The target was a bacterial M67 family peptidase.

Target sequence: MVLKISSELVAALWEHSEREHPIEACGVIAGSVSDRRPARHIPMENSAYSPTFYEFESKALLALYRELDDRDEVPVVIYHSHTSTEAYPSRTDIAYAGEPDAHYVLLSTREEIASRSEFRSFRIVNGEVSEEPVEIIGD

Starting nanobody (numbered sequentially along the chain): QVQLQESGGGLVQAGGSLRLSCAVSGINYGYYPSYWYRQAPGKQRELVAIILANGIKAYADSAKGRFTISRDNTKNTVYLQMDNLKPEDTAVYYCNAPYGSGKYWGQGTQVTVSS

Here is the predicted structure of the unmutated complex.
Amino acid sequence: MVLKISSELVAALWEHSEREHPIEACGVIAGSVSDRRPARHIPMENSAYSPTFYEFESKALLALYRELDDRDEVPVVIYHSHTSTEAYPSRTDIAYAGEPDAHYVLLSTREEIASRSEFRSFRIVNGEVSEEPVEIIGD
Amino acid sequence: QVQLQESGGGLVQAGGSLRLSCAVSGINYGYYPSYWYRQAPGKQRELVAIILANGIKAYADSAKGRFTISRDNTKNTVYLQMDNLKPEDTAVYYCNAPYGSGKYWGQGTQVTVSS
């Protein structure tokens, strides 16, 4: 599998993650159910307000899925940032993964954030993690 | 080829309980989020509850505290337990699951709550 994603969307995820540092940022990139192409950035509030964990508040989660359904969209990318560790999902992140068809993107804003070098994508299916390449497309 | 079939609706007095079921065929059910919607006469369809593949749940304000969504992966079935029912809960209830390049709906089950 490969995550194909525009440079504009990658920049949007970094900007959100850097703005929230030292709190973990989180959110979604929506795409049409028909082609699942990453298209629309939806930043979300981390209700845990934590540098080591992210959580969607229950009302916000329902509102997200209502909006996606109204637009015939799915969450194509689910992302969050780490603030002091590498861009790899923790055991808690793996357990919290509820969208097996989504690309799980991790960014890290630790001490070397100006580099924007740690941007990784994973599939998380039934508790099993596999990393996939990221291909920046079309700009 | 994906099919969803709702059951468990009926007539119940206010304060009562019903358990709705959504039997699913044609997909490996435990891998996908599932939704319960309802539609009252003359109203738009309303998302009532969701359950994600990992068991995370969310509810509309109108359902919170009274409804519980759950899943039995061995039976490929999603449930909506509805307690303390009110006349305003009267609606056709639908389950829904997105899969692949489409979304799949059941035919619905009628819930009628009398006062």
């Amino acid at each position: 599998m490969v995550l194909k994603i525009s440079s504009e969307l990658v920049a949007a995820l970094w900007e959100h993650s850097e703005r929230e540092h030292p709190i973990e940022a989180c959110g979604v990139i929506a795409g049409s159910v028909s082609d699942r192409r990453p298209a629309r950035h939806i930043p979300m509030e981390n209700s845990a307000y934590s540098p080591t964990f992210y959580e969607f508040e229950s009302k916000a989660l329902l509102a997200l899925y209502r909006e996606l359904d109204d637009r015939d969209e799915v969450p194509v990318v689910i992302y969050h940032s780490h603030t002091s560790t590498e861009a790899y999902p923790s055991r808690t992140d793996i357990a919290y993964a509820g969208e097996p068809d989504a690309h799980y993107v991790l960014l890290s804003t630790r001490e070397e954030i100006a580099s924007r070098s740690e941007f990784r994508s994973f599939r998380i299916v039934n508790g099993e993690v596999s990393e996939e390449p990221v291909e920046i497309i079309g700009d | 080829q994906v099919q969803l079939q709702e059951s468990g609706g009926g007539l119940v007095q206010a304060g009562g309980s019903l358990r709705l079921s959504c039997a699913v065929s044609g997909i490996n059910y435990g891998y996908y989020p599932s939704y319960w919607y309802r539609q009252a006469p003359g109203k738009q369809r309303e998302l009532v509850a969701i359950i994600l593949a990992n068991g995370i749940k969310a509810y509309a304000d109108s359902a919170k505290g009274r409804f519980t969504i759950s899943r039995d992966n061995t039976k490929n079935t999603v449930y909506l337990q509805m307690d303390n029912l009110k006349p305003e809960d009267t609606a056709v209830y639908y389950c829904n699951a997105p899969y692949g390049s489409g979304k799949y709906w059941g035919q619905g089950t009628q819930v009628t709550v009398s006062s």

All structures and binding outcomes here were predicted from modelled interfaces rather than measured.

The first candidate carried A53T in CDR2, and its predicted effect on binding was negative. Binder Ala53 had lain against target Gly98 and Pro100, with a backbone-to-backbone hydrogen bond to Gly98. Threonine kept these contacts and added another bond to Gly98, but neighbouring binder Asn54 lost its bond to target Ala95, suggesting that the branched side chain disturbed the loop. The starting sequence remained the working design.

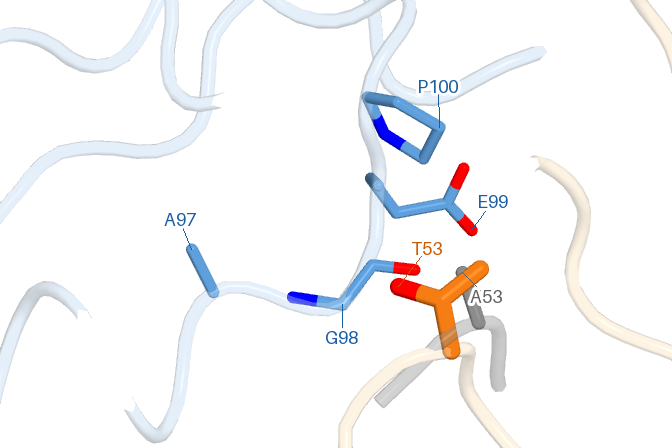
A53T, with the old side chain in gray, the new one in orange, and target Ala97, Gly98, Glu99 and Pro100 in blue. Only one of the repeated predictions is pictured each time, with dashes for its possible hydrogen bonds; only those that persist from model to model count as bonds in the text.

Pairing Y29F in CDR1 with K57I in CDR2 was predicted to reduce binding relative to the working design. Before and after, position 29 had no stable contact and position 57 only grazed target Ser58. Elsewhere, a hydrogen bond to target Asp101 appeared, while some packing against target Ser34, Gly98 and Glu99 was lost. The contacts did not single out either substitution.

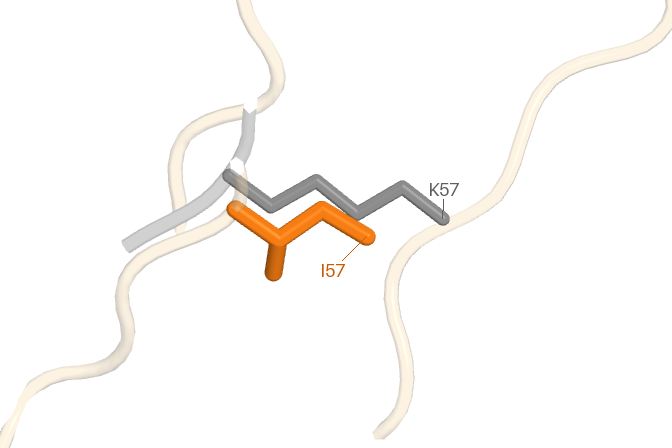
K57I, with no target residue near enough to be drawn.

For N54E in CDR2 with S101T in CDR3, the computed verdict on binding was unfavorable. Binder Asn54 had hydrogen-bonded to the backbone of target Ala95 and Tyr96 and rested against Ala97 and Gly98. Glutamate made only a packing contact with Tyr96, and binder Ala53 lost its backbone bond to target Gly98. Position 101 also loosened its contact with target Ser34, so either substitution could have contributed.

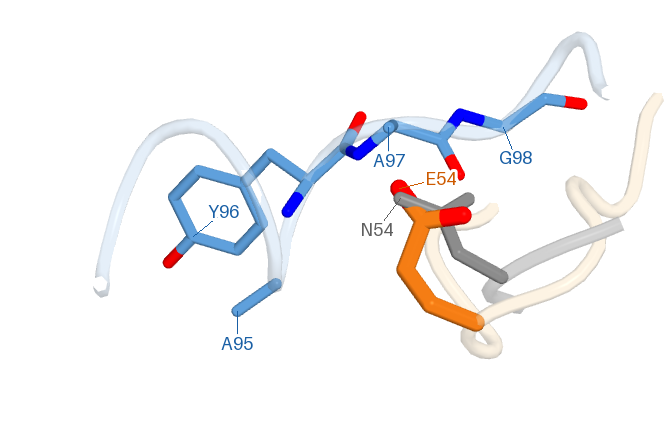
N54E beside target Ala95, Tyr96, Ala97 and Gly98.

In this binder, the CDR2 substitution I56G reduced predicted binding. Isoleucine had packed against target Tyr96, whereas glycine made no lasting contact. Although new contacts formed nearby, binder Leu52 lost its packing against target Gly98, and binder Ala53 its bond to that residue. Removing the side chain probably cost both hydrophobic surface and loop rigidity.

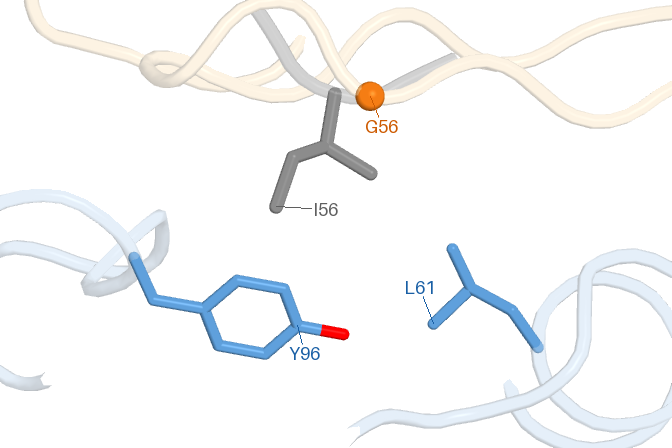
I56G with target Leu61 and Tyr96.

Binding after N54D was predicted to be weaker. Aspartate still lay along target Tyr96, Ala97 and Gly98, but both hydrogen bonds to the target backbone disappeared. The two side chains are almost the same size, yet the asparagine amide can donate hydrogen bonds to backbone carbonyls and a charged carboxylate cannot. Position 54 therefore appeared to need a well-placed donor.

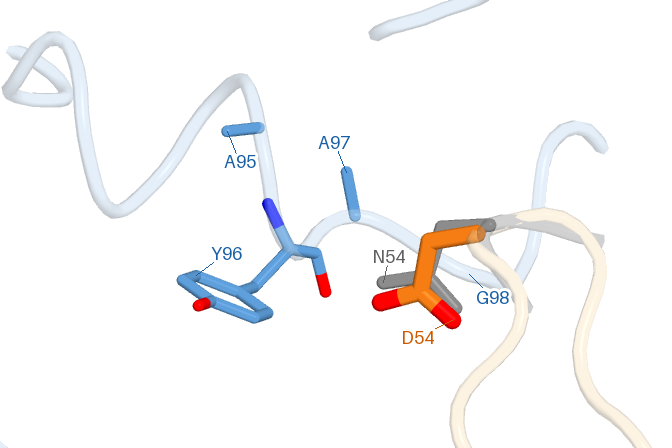
N54D beside target Ala95, Tyr96, Ala97 and Gly98.

The modelled effect of A53S together with N54T on binding was negative. Binder Ser53 added a hydrogen bond to target Gly98 but gave up packing against Pro100. Binder Thr54 retained only the contact with target Ala97, perhaps because its hydroxyl could not reach as far as the amide had. The two effects could not be separated, and the working design stayed unchanged.

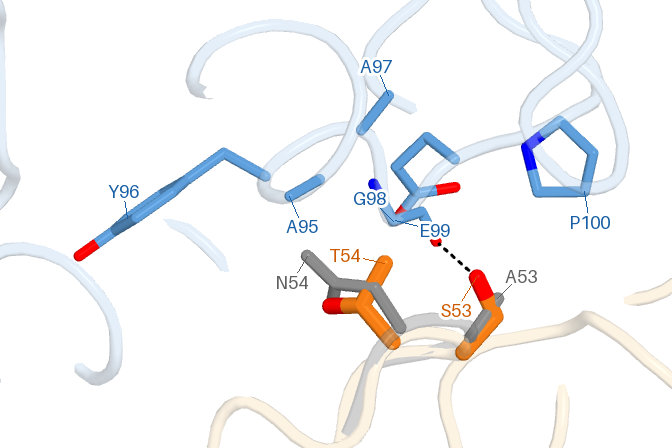
A53S and N54T along the target segment from Ala95 to Pro100.

The candidate combining G30P in CDR1 and G100E in CDR3 was predicted to improve binding relative to the working design. Binder Gly30 had made no stable contact, whereas proline lay against target Asn126. The surrounding loop engaged too: binder Tyr29 met target Pro100 and hydrogen-bonded to target Asp101, while the backbone of binder Tyr31 bonded to target Asn126. Binder Glu100 kept the glycine's backbone bond to target Arg36 and added one to Asp101, although binder Ser101 and Lys103 lost contacts. Proline may have held CDR1 in a suitable shape, but neither substitution was tested alone. Both entered the working design.

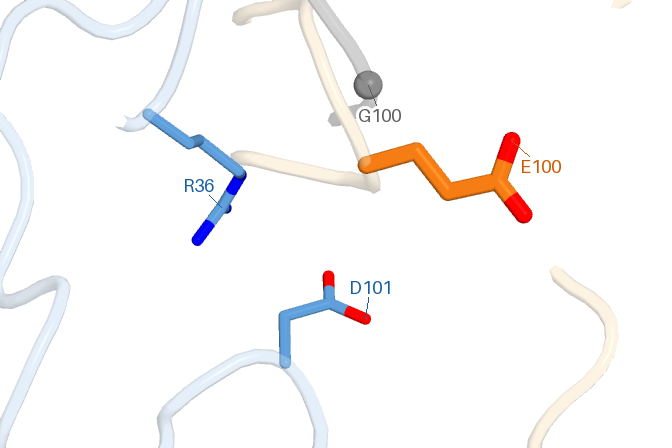
G100E with target Arg36 and Asp101.

For I56V, the predicted verdict on binding was neutral. Valine, one carbon shorter, only brushed target Leu61 and Tyr96, where isoleucine had packed against Tyr96. The bond from binder Asn54 to target Ala95 and the salt bridge from binder Asp61 to target Lys59 also vanished, suggesting that neither was essential. Isoleucine was retained.

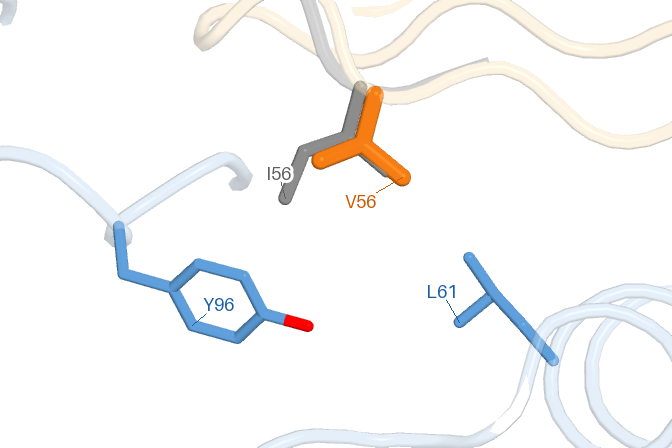
I56V with target Leu61 and Tyr96.

In this binder, L52I in CDR2 sharply reduced predicted binding. Leucine had spanned target Tyr65 in a helix and Gly98 in a loop; isoleucine kept Gly98 but exchanged Tyr65 for Leu61. The newly acquired hydrogen bonds of binder Tyr29 and Tyr31 were lost as well. Because these side chains are isomers, the likely cause was shape, with branching nearer the backbone altering how the binder sat.

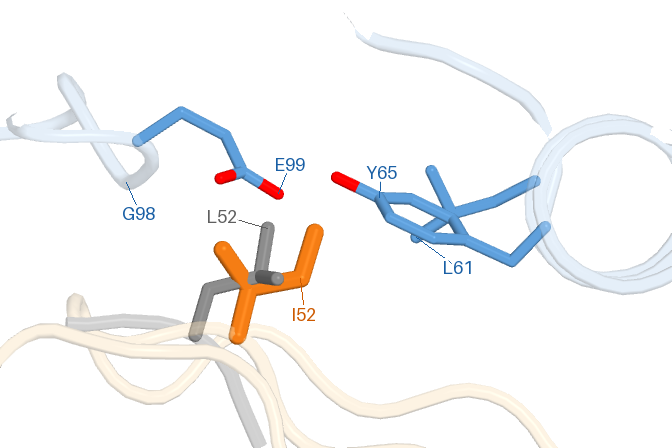
L52I among target Leu61, Tyr65, Gly98 and Glu99.

Binding after the CDR2 pair A53E and K57R was computed to be weaker. Binder Glu53 preserved the alanine's contacts and added a hydrogen bond to the backbone of target Asn126, while binder Pro30 and Tyr31 lost their hold on that residue. Arginine at 57, like lysine, scarcely reached target Ser58. Glutamate may have displaced CDR1, although this candidate did not isolate its effect.

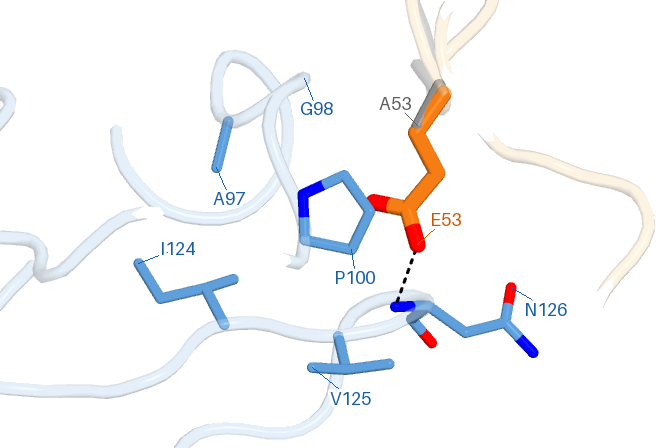
A53E with target Ala97, Gly98, Pro100, Ile124, Val125 and Asn126.

The predicted effect of Y29N with N54W on binding was strongly negative. Binder Tyr29 had packed against target Pro100, Asp101 and Val125 and hydrogen-bonded to Asp101; the smaller asparagine made only glancing contacts. Tryptophan at 54 lost both bonds to the target backbone and packed against target Ala97 alone. Disrupting two anchoring points at once probably accounted for the size of the loss.

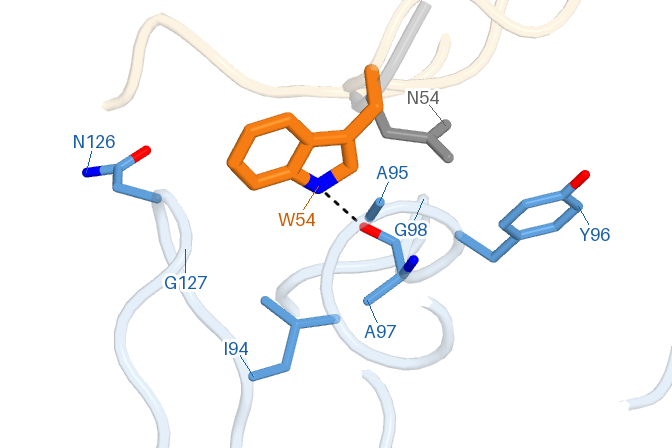
N54W with target Ile94, Ala95, Tyr96, Ala97, Gly98, Asn126 and Gly127.

On its own, S101T was predicted to improve binding over the working design, and it was carried forward. Serine at this CDR3 position had only skimmed target Val33, Ser34 and Arg36, whereas threonine settled against Ser34, plausibly through its extra methyl group. This pointed to N54E as the liability in the earlier pairing, though the surrounding sequence had since changed.

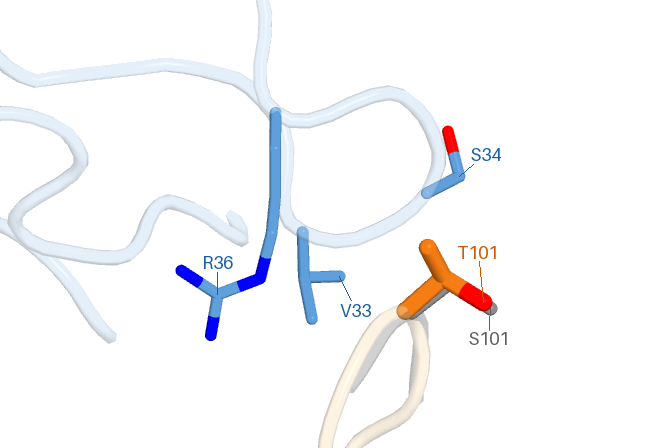
S101T beside target Val33, Ser34 and Arg36.

For Y59G in CDR2 with G102T in CDR3, the modelled verdict on binding was unfavorable. Both positions remained peripheral, 59 near target Leu62 and 102 near target Val33, so their own contacts explained little. Binder Leu47 gained a backbone bond to target Arg66, but binder Ala58 lost its packing against target Leu62, possibly because the adjacent tyrosine had supported it.

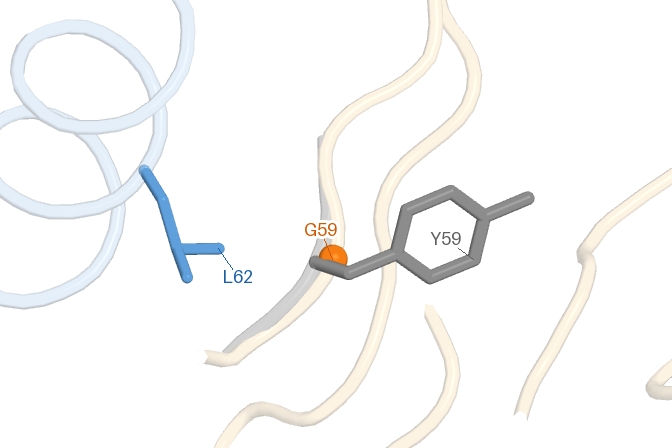
Y59G near target Leu62.

In the binder now carrying Thr101, I56V again left predicted binding essentially unaltered. Packing against target Tyr96 gave way to light contact with Tyr96 and Leu61. Taken with the glycine result, this suggested that position 56 tolerated a shorter hydrophobic side chain but not its removal. The working design kept isoleucine.

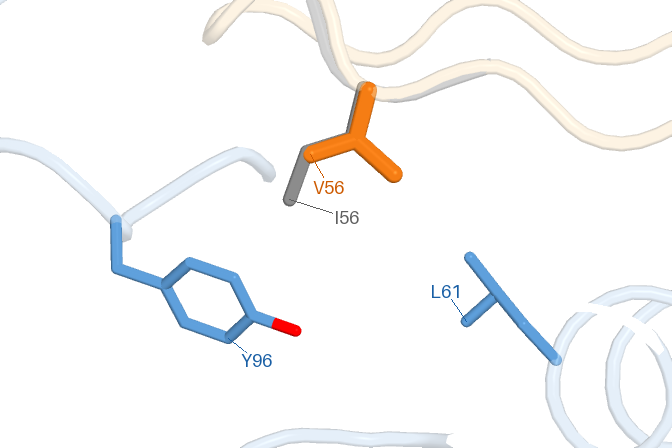
I56V beside target Leu61 and Tyr96.

Binding after P98I in CDR3 was predicted to be stronger. Proline had made only marginal contact with target Asp101, whereas isoleucine reached Val74 on a target strand, pairing two aliphatic side chains. Binder Lys103 also recovered its salt bridge with target Asp72. Added hydrophobic packing and release of proline's backbone constraint may both have helped. P98I joined the working design.

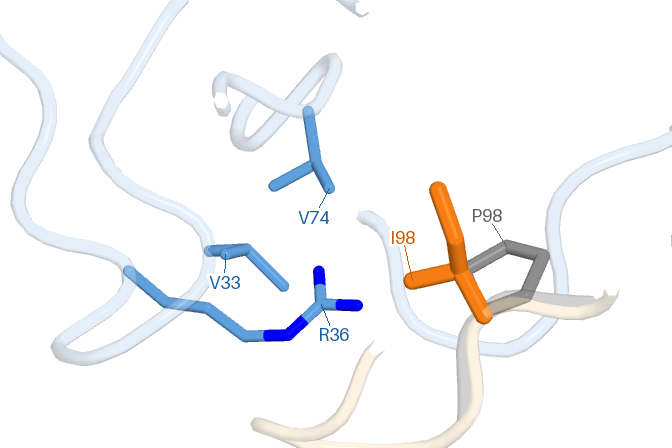
P98I with target Val33, Arg36 and Val74.

The computed effect of A58Y in CDR2 on binding was negative. Alanine had rested against target Leu62 alone, while tyrosine covered Ser58, Leu61 and Leu62 on the same helix. However, binder Leu47, Tyr29 and Tyr31 lost interactions with target Arg66, Asp101 and Asn126, respectively. The large ring apparently gained local contact at the expense of the wider fit.

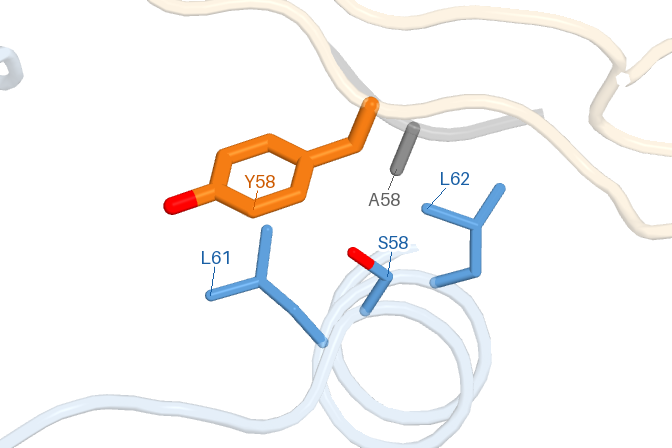
A58Y with target Ser58, Leu61 and Leu62.

Introduced into the updated working design, A53T was predicted to reduce binding greatly. Threonine hydrogen-bonded to the backbone of target Gly98 and still touched Pro100, but lost the alanine's backbone-to-backbone bond and packing with Gly98. Binder Tyr29 no longer packed against target Asp101, and binder Tyr31 lost its bond to target Asn126. With CDR1 engaged, there was probably less freedom to accommodate a larger residue here.

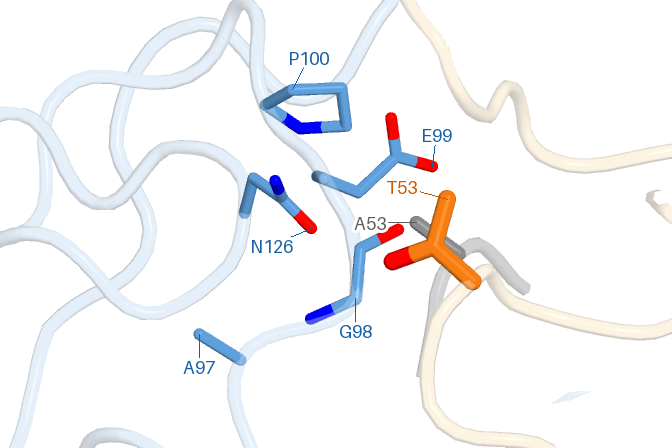
A53T with target Ala97, Gly98, Glu99, Pro100 and Asn126.

The best design overall carried G30P, P98I, G100E and S101T. It was predicted to bind far better than the starting nanobody, and its interface was modelled with confidence.

Final sequence: QVQLQESGGGLVQAGGSLRLSCAVSGINYPYYPSYWYRQAPGKQRELVAIILANGIKAYADSAKGRFTISRDNTKNTVYLQMDNLKPEDTAVYYCNAIYETGKYWGQGTQVTVSS

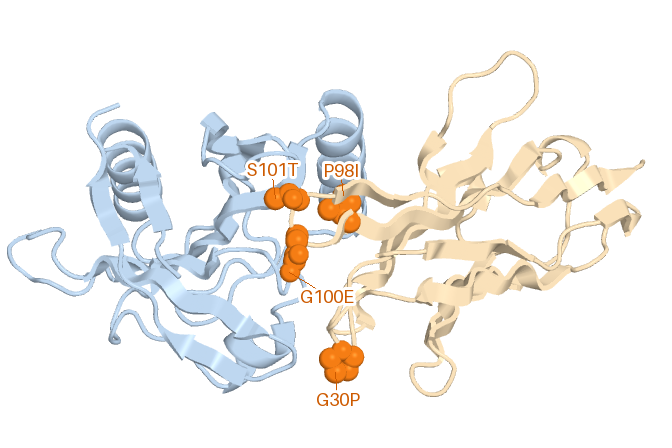
The final complex, with the target in pale blue, the binder in pale orange and the side chains that differ from the start as orange spheres.

The predictions favored a binder whose CDR2 closely fitted the target segment from Ala95 to Pro100: leucine at 52 bridging to target Tyr65, a small alanine at 53 allowing backbone pairing, asparagine at 54 as a hydrogen-bond donor, and isoleucine or valine at 56. Binder Tyr35, Leu47, Ile50 and a compact Ala58 covered the target helix around Leu62 and Tyr65. Binder Tyr37, Arg45 and Lys103 supplied polar or positive partners for target Asp69, with the lysine also reaching Asp72. Of these supporting positions, only 58 was varied.

The predicted gains came from CDR1 and CDR3. Binder Pro30 and Glu100 were favored as a pair, with binder Tyr29 and Tyr31 engaging target Asp101 and Asn126. Hydrophobic isoleucine at 98 suited target Val74, and threonine at 101 suited target Ser34. The predictions argued against enlarging binder position 53, branching near the backbone at 52, replacing the amide at 54, removing the side chain at 56 or placing a bulky ring at 58, even where such a substitution added a local contact.